The site on this TonB C-terminal domain-containing protein from Bacteroidota posed a problem of mixed chemistry. Its tyrosines, with their greasy rings and polar tips, shared a surface with hydrophobic strand residues, an arginine and exposed backbone, all of which a nanobody had to accommodate. The structures here were modeled and the effects on binding estimated from them, with no experimental test.

Target sequence: MSDGEYMDTTSGNNEQCKEVNTYYYSVGGKYPESSSSLLKEAQIFLEKNSKTYSNNGYITFRFRINCDGKMMKKVQVLQTDENYKTNHFDKMFVNELFSFIKILDKWKIAKTKKDEPYSYITFITFKIKNGKVINIIP

Starting nanobody: QVQLVESGGGLVQAGGSLRLSCAASGSSSGFLVMGWYRQAPGKQRELVAAILLGGVIDYADSVKGRFTLSRDNAKNTVYLQMNSLKPEDTAVYYCNVYNSKEYWGQGTQVTVSS

Folding the sequences together gives this model.
């Protein structure tokens, strides 16, 4: 079985929150900044590092948002070329993107119709061209 | 432009099996997620199973051990093998795929008689 890599978020998870296998797009859980605004923030964040990179493809972070709106500890990273075939980027570049993801703190808290919070799965995909983020999805 | 063709639904007695198939066309790239949702009358649509590009599979708790999801990346096709079917599995099953946009099939009816 082939899996994406996992990155440790260091936050402990206390199982006070029921895990539901549902994705952000089914609960209106898209991160509330526009894709273009988030892209500009990511580009500014990455410019603080002087390293240059040259790879093309996609880097996707998959993780759960807890009942309190915070990223849960286990984050899966999926790395592909432009054709969605497995590929690997420079580890420092991936870590820089992960550091950016970790500062996002406006995640929606998902609730049932009875106003009970539950966790959900979300994705952030970075489209990379010549080592630069050119789009963020969603 | 993306088109989803679902097949394999139908009527089956409890304890029986069905295999659902969904072929995605109209995209030259692959999909990050492929899977199935279902909706029974009067209920909200719920995830049944989804498989991510890296091979990770998410199953609803109600189907674990009875349903098996697989994908054929060369054909952009996802399969749901449904065994030990129960009347509670009766629903319209919808194929769902995601890359930068979410796409839904028109649905295929699965009816499990007791």

Numbering runs sequentially along each chain, without an antibody scheme. Each variant was made from the best design so far, the reference, and compared with it.

With N96M in place, predicted binding stayed level. Asn96 in the binder's CDR3 had hydrogen-bonded to target Tyr25, which methionine only grazed. That bond appeared dispensable, although small changes in packing elsewhere may have offset its loss. The starting design remained the reference.

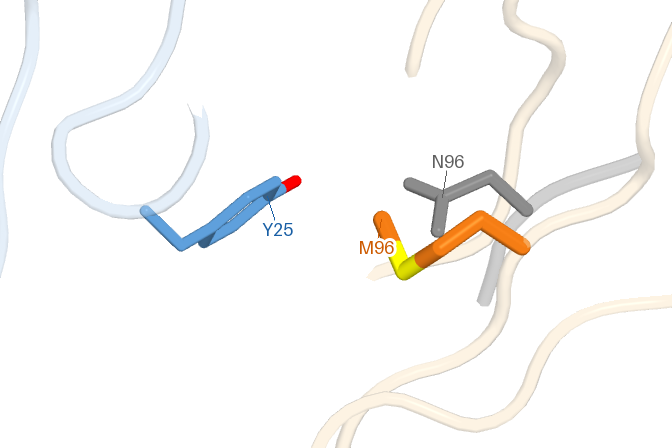
N96M beside target Tyr25, with the old side chain gray, the new one orange and target residues blue. These views use one predicted model apiece and draw its polar contacts as dashes; the text counts only contacts that most of the models share.

Computationally, the binder carrying L32I bound comparably to the reference. Leu32 in CDR1 had packed against target Phe123, and its β-branched isomer hardly reached that ring. The contact seemed to contribute little as it stood, and leucine was kept.

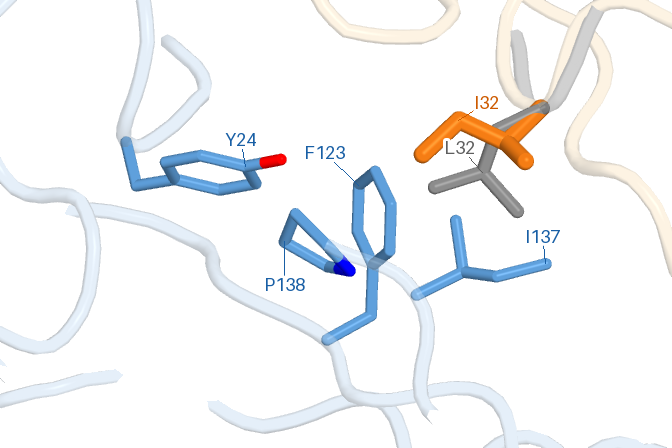
L32I near target Tyr24, Phe123, Ile137 and Pro138.

Versus the reference, G54R was predicted to bind worse. Gly54 in CDR2 had made a backbone-to-backbone hydrogen bond with target Asp3. The variant had no reliable pose, so the cause was uncertain, but a long, charged side chain may have been hard to fit near target Leu78. It was dropped.

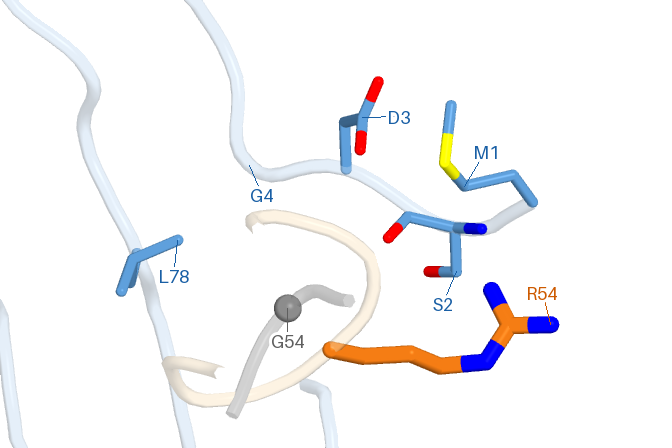
G54R overlaid on the reference pose, near target Asp3 and Leu78.

With L53F and G54V in place, predicted binding rose, and the nanobody shifted on the target. Leu53 had packed only on target Tyr84, whereas phenylalanine also reached Tyr58, Thr125 and Ile137. Val54 exchanged glycine's backbone bond for packing on target Tyr58, Thr60, Leu78 and Tyr84. Together the two CDR2 side chains covered a largely nonpolar patch, which probably outweighed the loss of that bond and of another between binder Tyr59 and target Asn21. This variant became the reference.

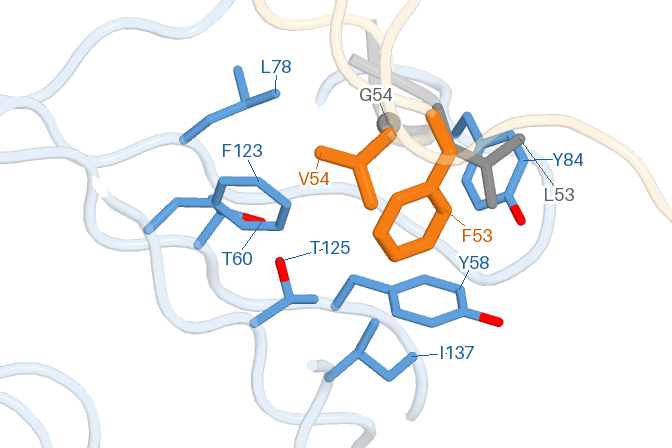
L53F and G54V among target Tyr58, Thr60, Leu78, Tyr84, Thr125 and Ile137.

The binder carrying L52I, N96R and E102P compared very unfavorably with the reference in the calculations. Leu52 had packed on target Tyr23 and Phe123, while in CDR3 Asn96 had hydrogen-bonded to target Tyr25 and Glu102 to target Ser26. Arginine could have crowded Tyr25, and proline lacks glutamate's polar group and constrains the backbone. Without a trustworthy model the three effects could not be separated, and none of the mutations was kept.

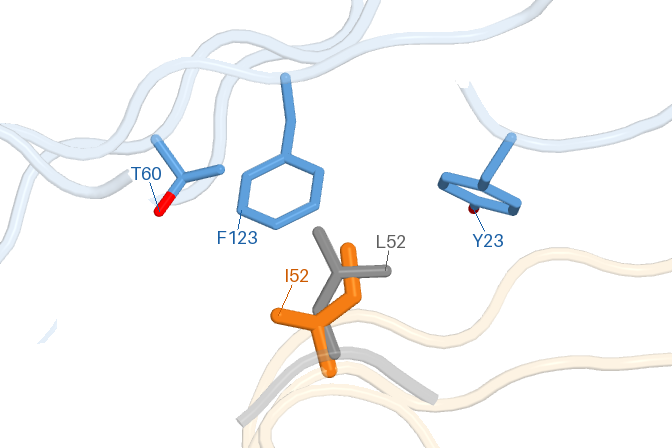
L52I overlaid on the reference pose, near target Tyr23, Thr60 and Phe123.

Against the reference, L32F, V56W and Y98F together were predicted to bind better. Val56 in CDR2 had touched only target Leu78, but tryptophan spread across Ser2, Gly4, Arg62, Gln76, Val77 and Leu78. A broad indole suits such a mixed surface because it can lie against both aliphatic and polar groups. Phe32 added target Pro138 to the Ile137 contact that leucine made in the shifted pose, and Phe98 in CDR3 packed on target Tyr25 as tyrosine had. The hydrogen bond from binder Asn96 disappeared. Tryptophan made the most conspicuous structural difference, though its share of the gain was not isolated, and all three mutations were carried forward.

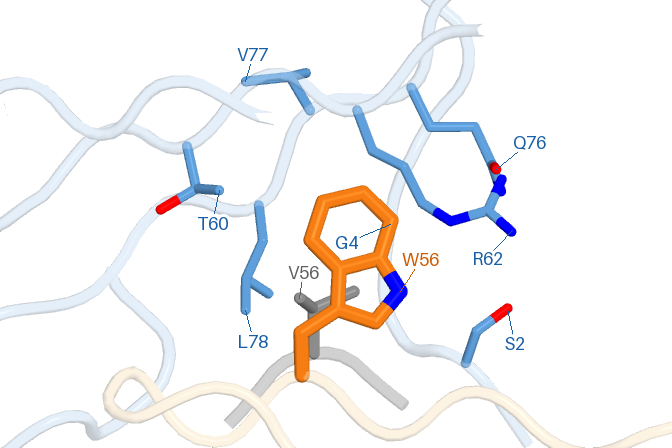
V56W against target Ser2, Gly4, Arg62, Gln76, Val77 and Leu78.

With V33Q in place, modeled binding rose. Val33 in CDR1 had packed on target Tyr25 and Phe123. Glutamine instead lay against target Tyr23 and hydrogen-bonded to Tyr25, while neighboring binder Phe32 gained contacts with target Tyr24, Tyr25 and Phe123. This gain belonged to a single mutation, plausibly because glutamine offered the tyrosines both methylenes for packing and an amide for bonding, and let Phe32 settle in. The variant became the reference.

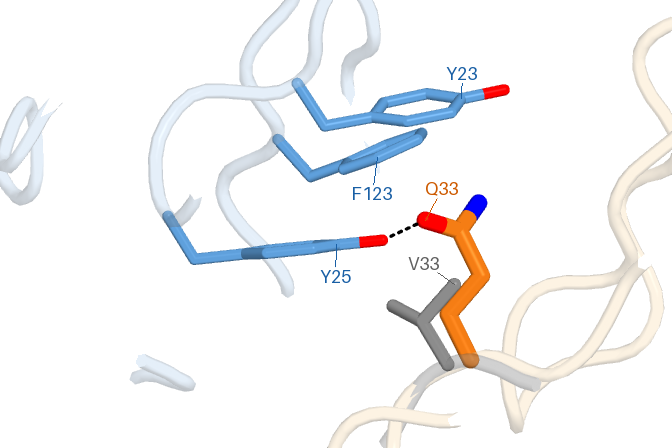
V33Q among target Tyr23, Tyr25 and Phe123.

Computationally, the binder carrying Q33G, F98Y and E102D fared far worse than the reference. Gly33 made no lasting contact, and binder Phe32 lost target Tyr24, Tyr25 and Phe123, the very contacts that had arrived with glutamine. The shorter Asp102 still packed on target Tyr25 but lost the hydrogen bond to Ser26. Tyr98 added a contact with target Tyr24, and the framework made new ones around target residues 21 to 23, evidently without compensating. The reference stood.

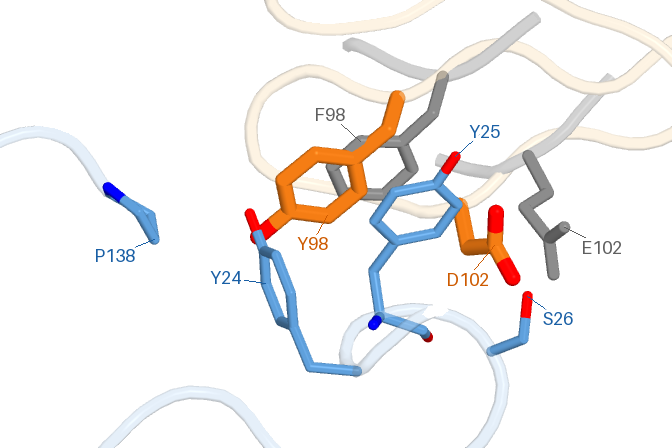
F98Y and E102D near target Tyr24, Tyr25 and Ser26.

Versus the reference, the combination of F32L, W56D and D58V was predicted to bind far worse. It removed the binder's rings at 32 and 56, along with the CDR2 carboxylate that had formed a salt bridge with target Arg62 and a hydrogen bond with target Tyr23. No dependable pose emerged. Presumably an aspartate at 56 could not replace so much packing and polar pairing, and the variant was discarded.

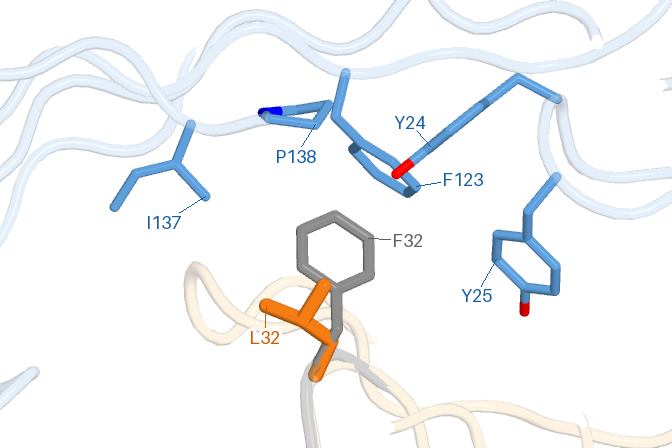
F32L overlaid on the reference pose, near target Tyr24, Tyr25, Phe123, Ile137 and Pro138.

With L52I, G55N and Y59M in place, predicted binding fell steeply. Binder Leu52 had packed on target Phe123, while Gly55 and Tyr59 had only brushed target Leu78 and Met1, respectively. The variant could not be placed with confidence, and those sparse contacts did not explain so large a loss. The shape of CDR2 may have suffered, since glycine permits turns that other residues strain to make. The reference was unchanged.

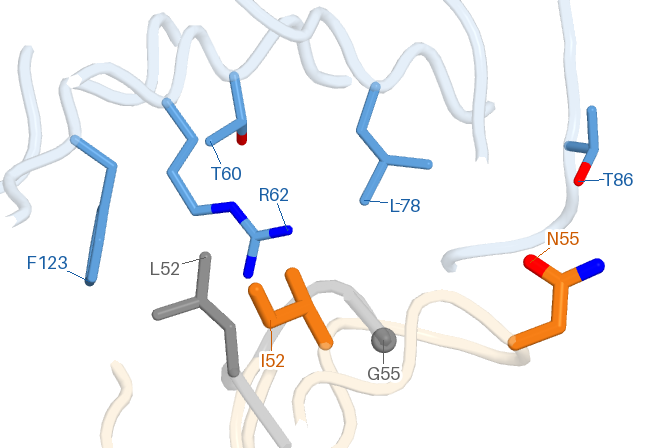
L52I and G55N near target Thr60, Arg62, Leu78 and Phe123.

In the calculations, the binder carrying Q33G, F53L and V54G bound much less favorably than the reference. These mutations removed the glutamine that engaged target Tyr23 and Tyr25, and undid the CDR2 pair that covered the patch around target Tyr84. No convincing pose was found, consistent with weakening two parts of the interface at once. The variant was set aside.

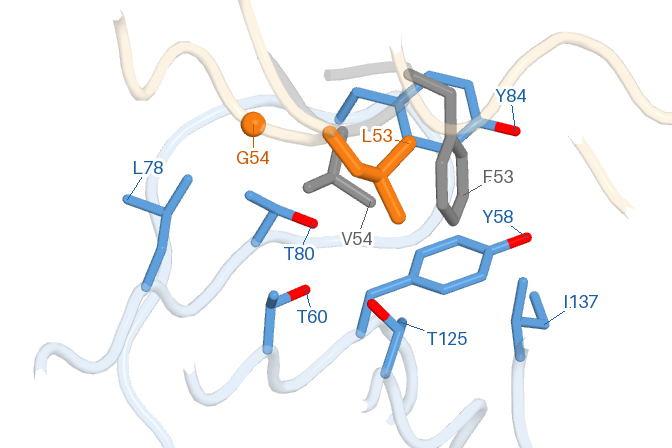
F53L and V54G near target Tyr58, Thr60, Tyr84, Thr125 and Ile137.

Compared with the reference, L52I with I57K was expected to bind worse. Ile52 still packed on target Phe123, but Lys57 merely skimmed target Ser2 and Asp3, losing the backbone-to-backbone hydrogen bond that Ile57 had made with Ser2. Binder Phe32 also slipped off target Tyr24 and Tyr25. Either loss could have contributed, and neither mutation was retained.

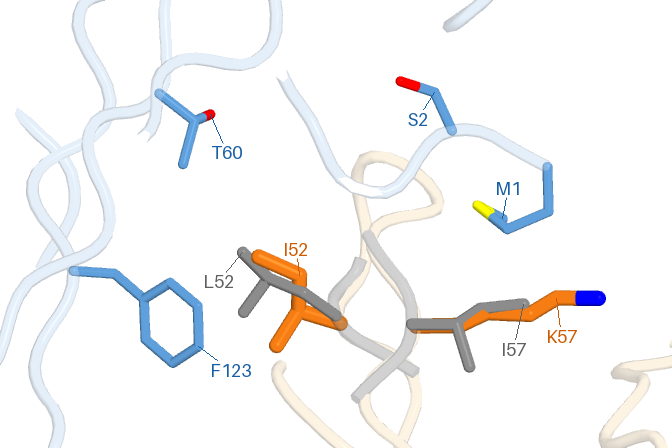
L52I and I57K near target Met1, Ser2, Thr60 and Phe123.

With F32M, L52F and G55S in place, computed binding fell sharply and the pose moved. Met32 kept target Ile137 and picked up Thr125, but abandoned Tyr24, Tyr25, Phe123 and Pro138. Phe52 reached target Tyr23 as well as Phe123, while binder Gln33 and Ala50 lost their hold on Tyr23, as if the larger ring had displaced them. Ser55 made only glancing contacts with target Leu78 and Thr86. The reference was kept.

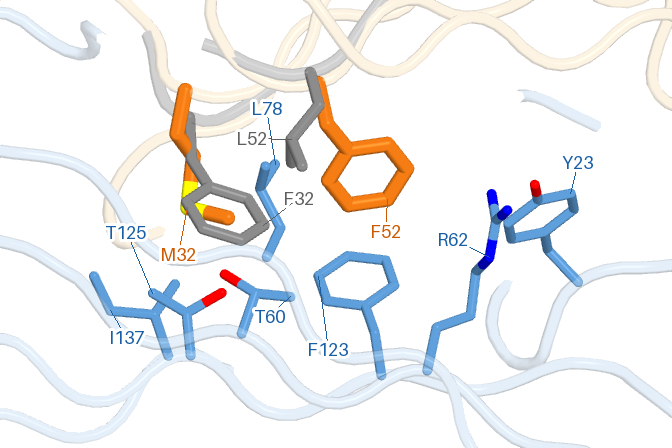
F32M and L52F among target Tyr23, Phe123, Thr125 and Ile137.

Computationally, the binder carrying W56N and I57T bound far less well than the reference. Trp56 had hydrogen-bonded to target Ser2 and covered the surface around Arg62 and Leu78, while the backbone of Ile57 also held Ser2. The variant gave no credible pose. Asparagine is too small to span that surface, which seemed the likelier cause, although threonine may have contributed. Both mutations were dropped.

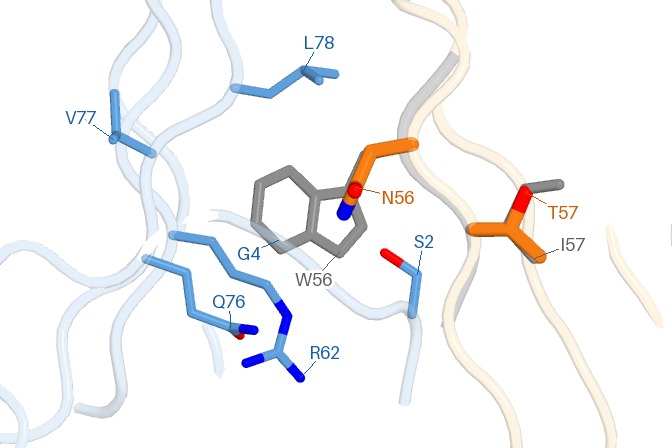
W56N and I57T overlaid on the reference pose, near target Ser2, Gly4, Arg62, Gln76 and Leu78.

Versus the reference, F32Y with V54L was predicted to bind far worse. Tyr32 kept target Tyr24 and Ile137 but lost Tyr25, Phe123 and Pro138. Leu54 kept target Tyr58 and Tyr84 but lost Thr60, and binder Phe53 came away from target Thr125. The mutations added just a hydroxyl and a methylene, suggesting a close fit at one or both positions. Neither was adopted.

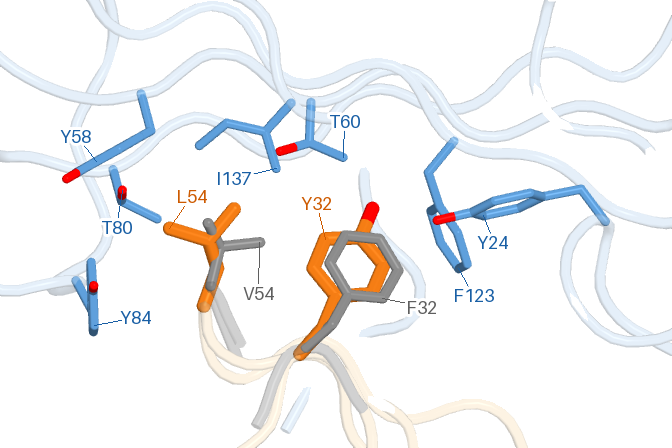
F32Y and V54L among target Tyr24, Tyr58, Thr60, Tyr84, Phe123 and Ile137.

The best design overall was therefore the one completed by V33Q, which also carried L32F, L53F, G54V, V56W and Y98F. It had a confidently modeled interface and was predicted to bind far better than the starting nanobody.

Final nanobody: QVQLVESGGGLVQAGGSLRLSCAASGSSSGFFQMGWYRQAPGKQRELVAAILFVGWIDYADSVKGRFTLSRDNAKNTVYLQMNSLKPEDTAVYYCNVFNSKEYWGQGTQVTVSS

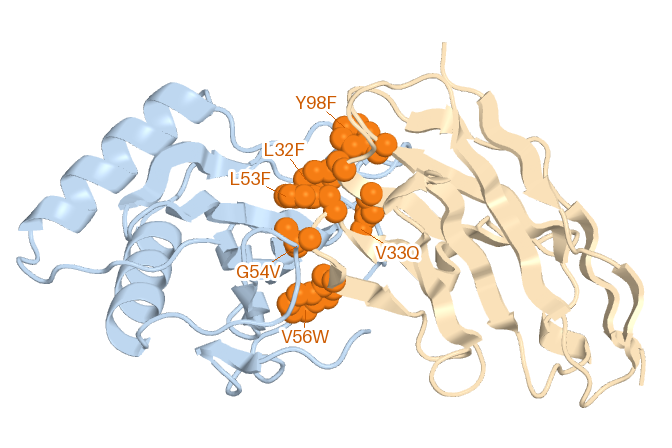
The final complex, with the target pale blue, the binder pale orange and side chains that differ from the start as orange spheres.

For this target, the predictions favored aromatic packing supported by a few well-placed polar groups. In CDR1, that meant phenylalanine at 32 against target Tyr24, Tyr25, Phe123, Ile137 and Pro138, beside a glutamine at 33 bonded to Tyr25. In CDR2, it meant phenylalanine at 53 and a compact valine at 54 on the patch around target Tyr84, with tryptophan at 56 reaching from target Ser2 to Leu78. The favored design also kept the binder's Ile57 backbone paired with target Ser2, its Asp58 with target Arg62, and its Phe98 and Glu102 against target Tyr25, with Glu102 bonded to Ser26.

The predictions disfavored arginine at binder position 54. They also went against variants with glycine at 33, small polar residues at 56, or replacements for Phe32, Leu52, Val54 or Gly55, though those changes came only in combinations and their individual costs remained uncertain.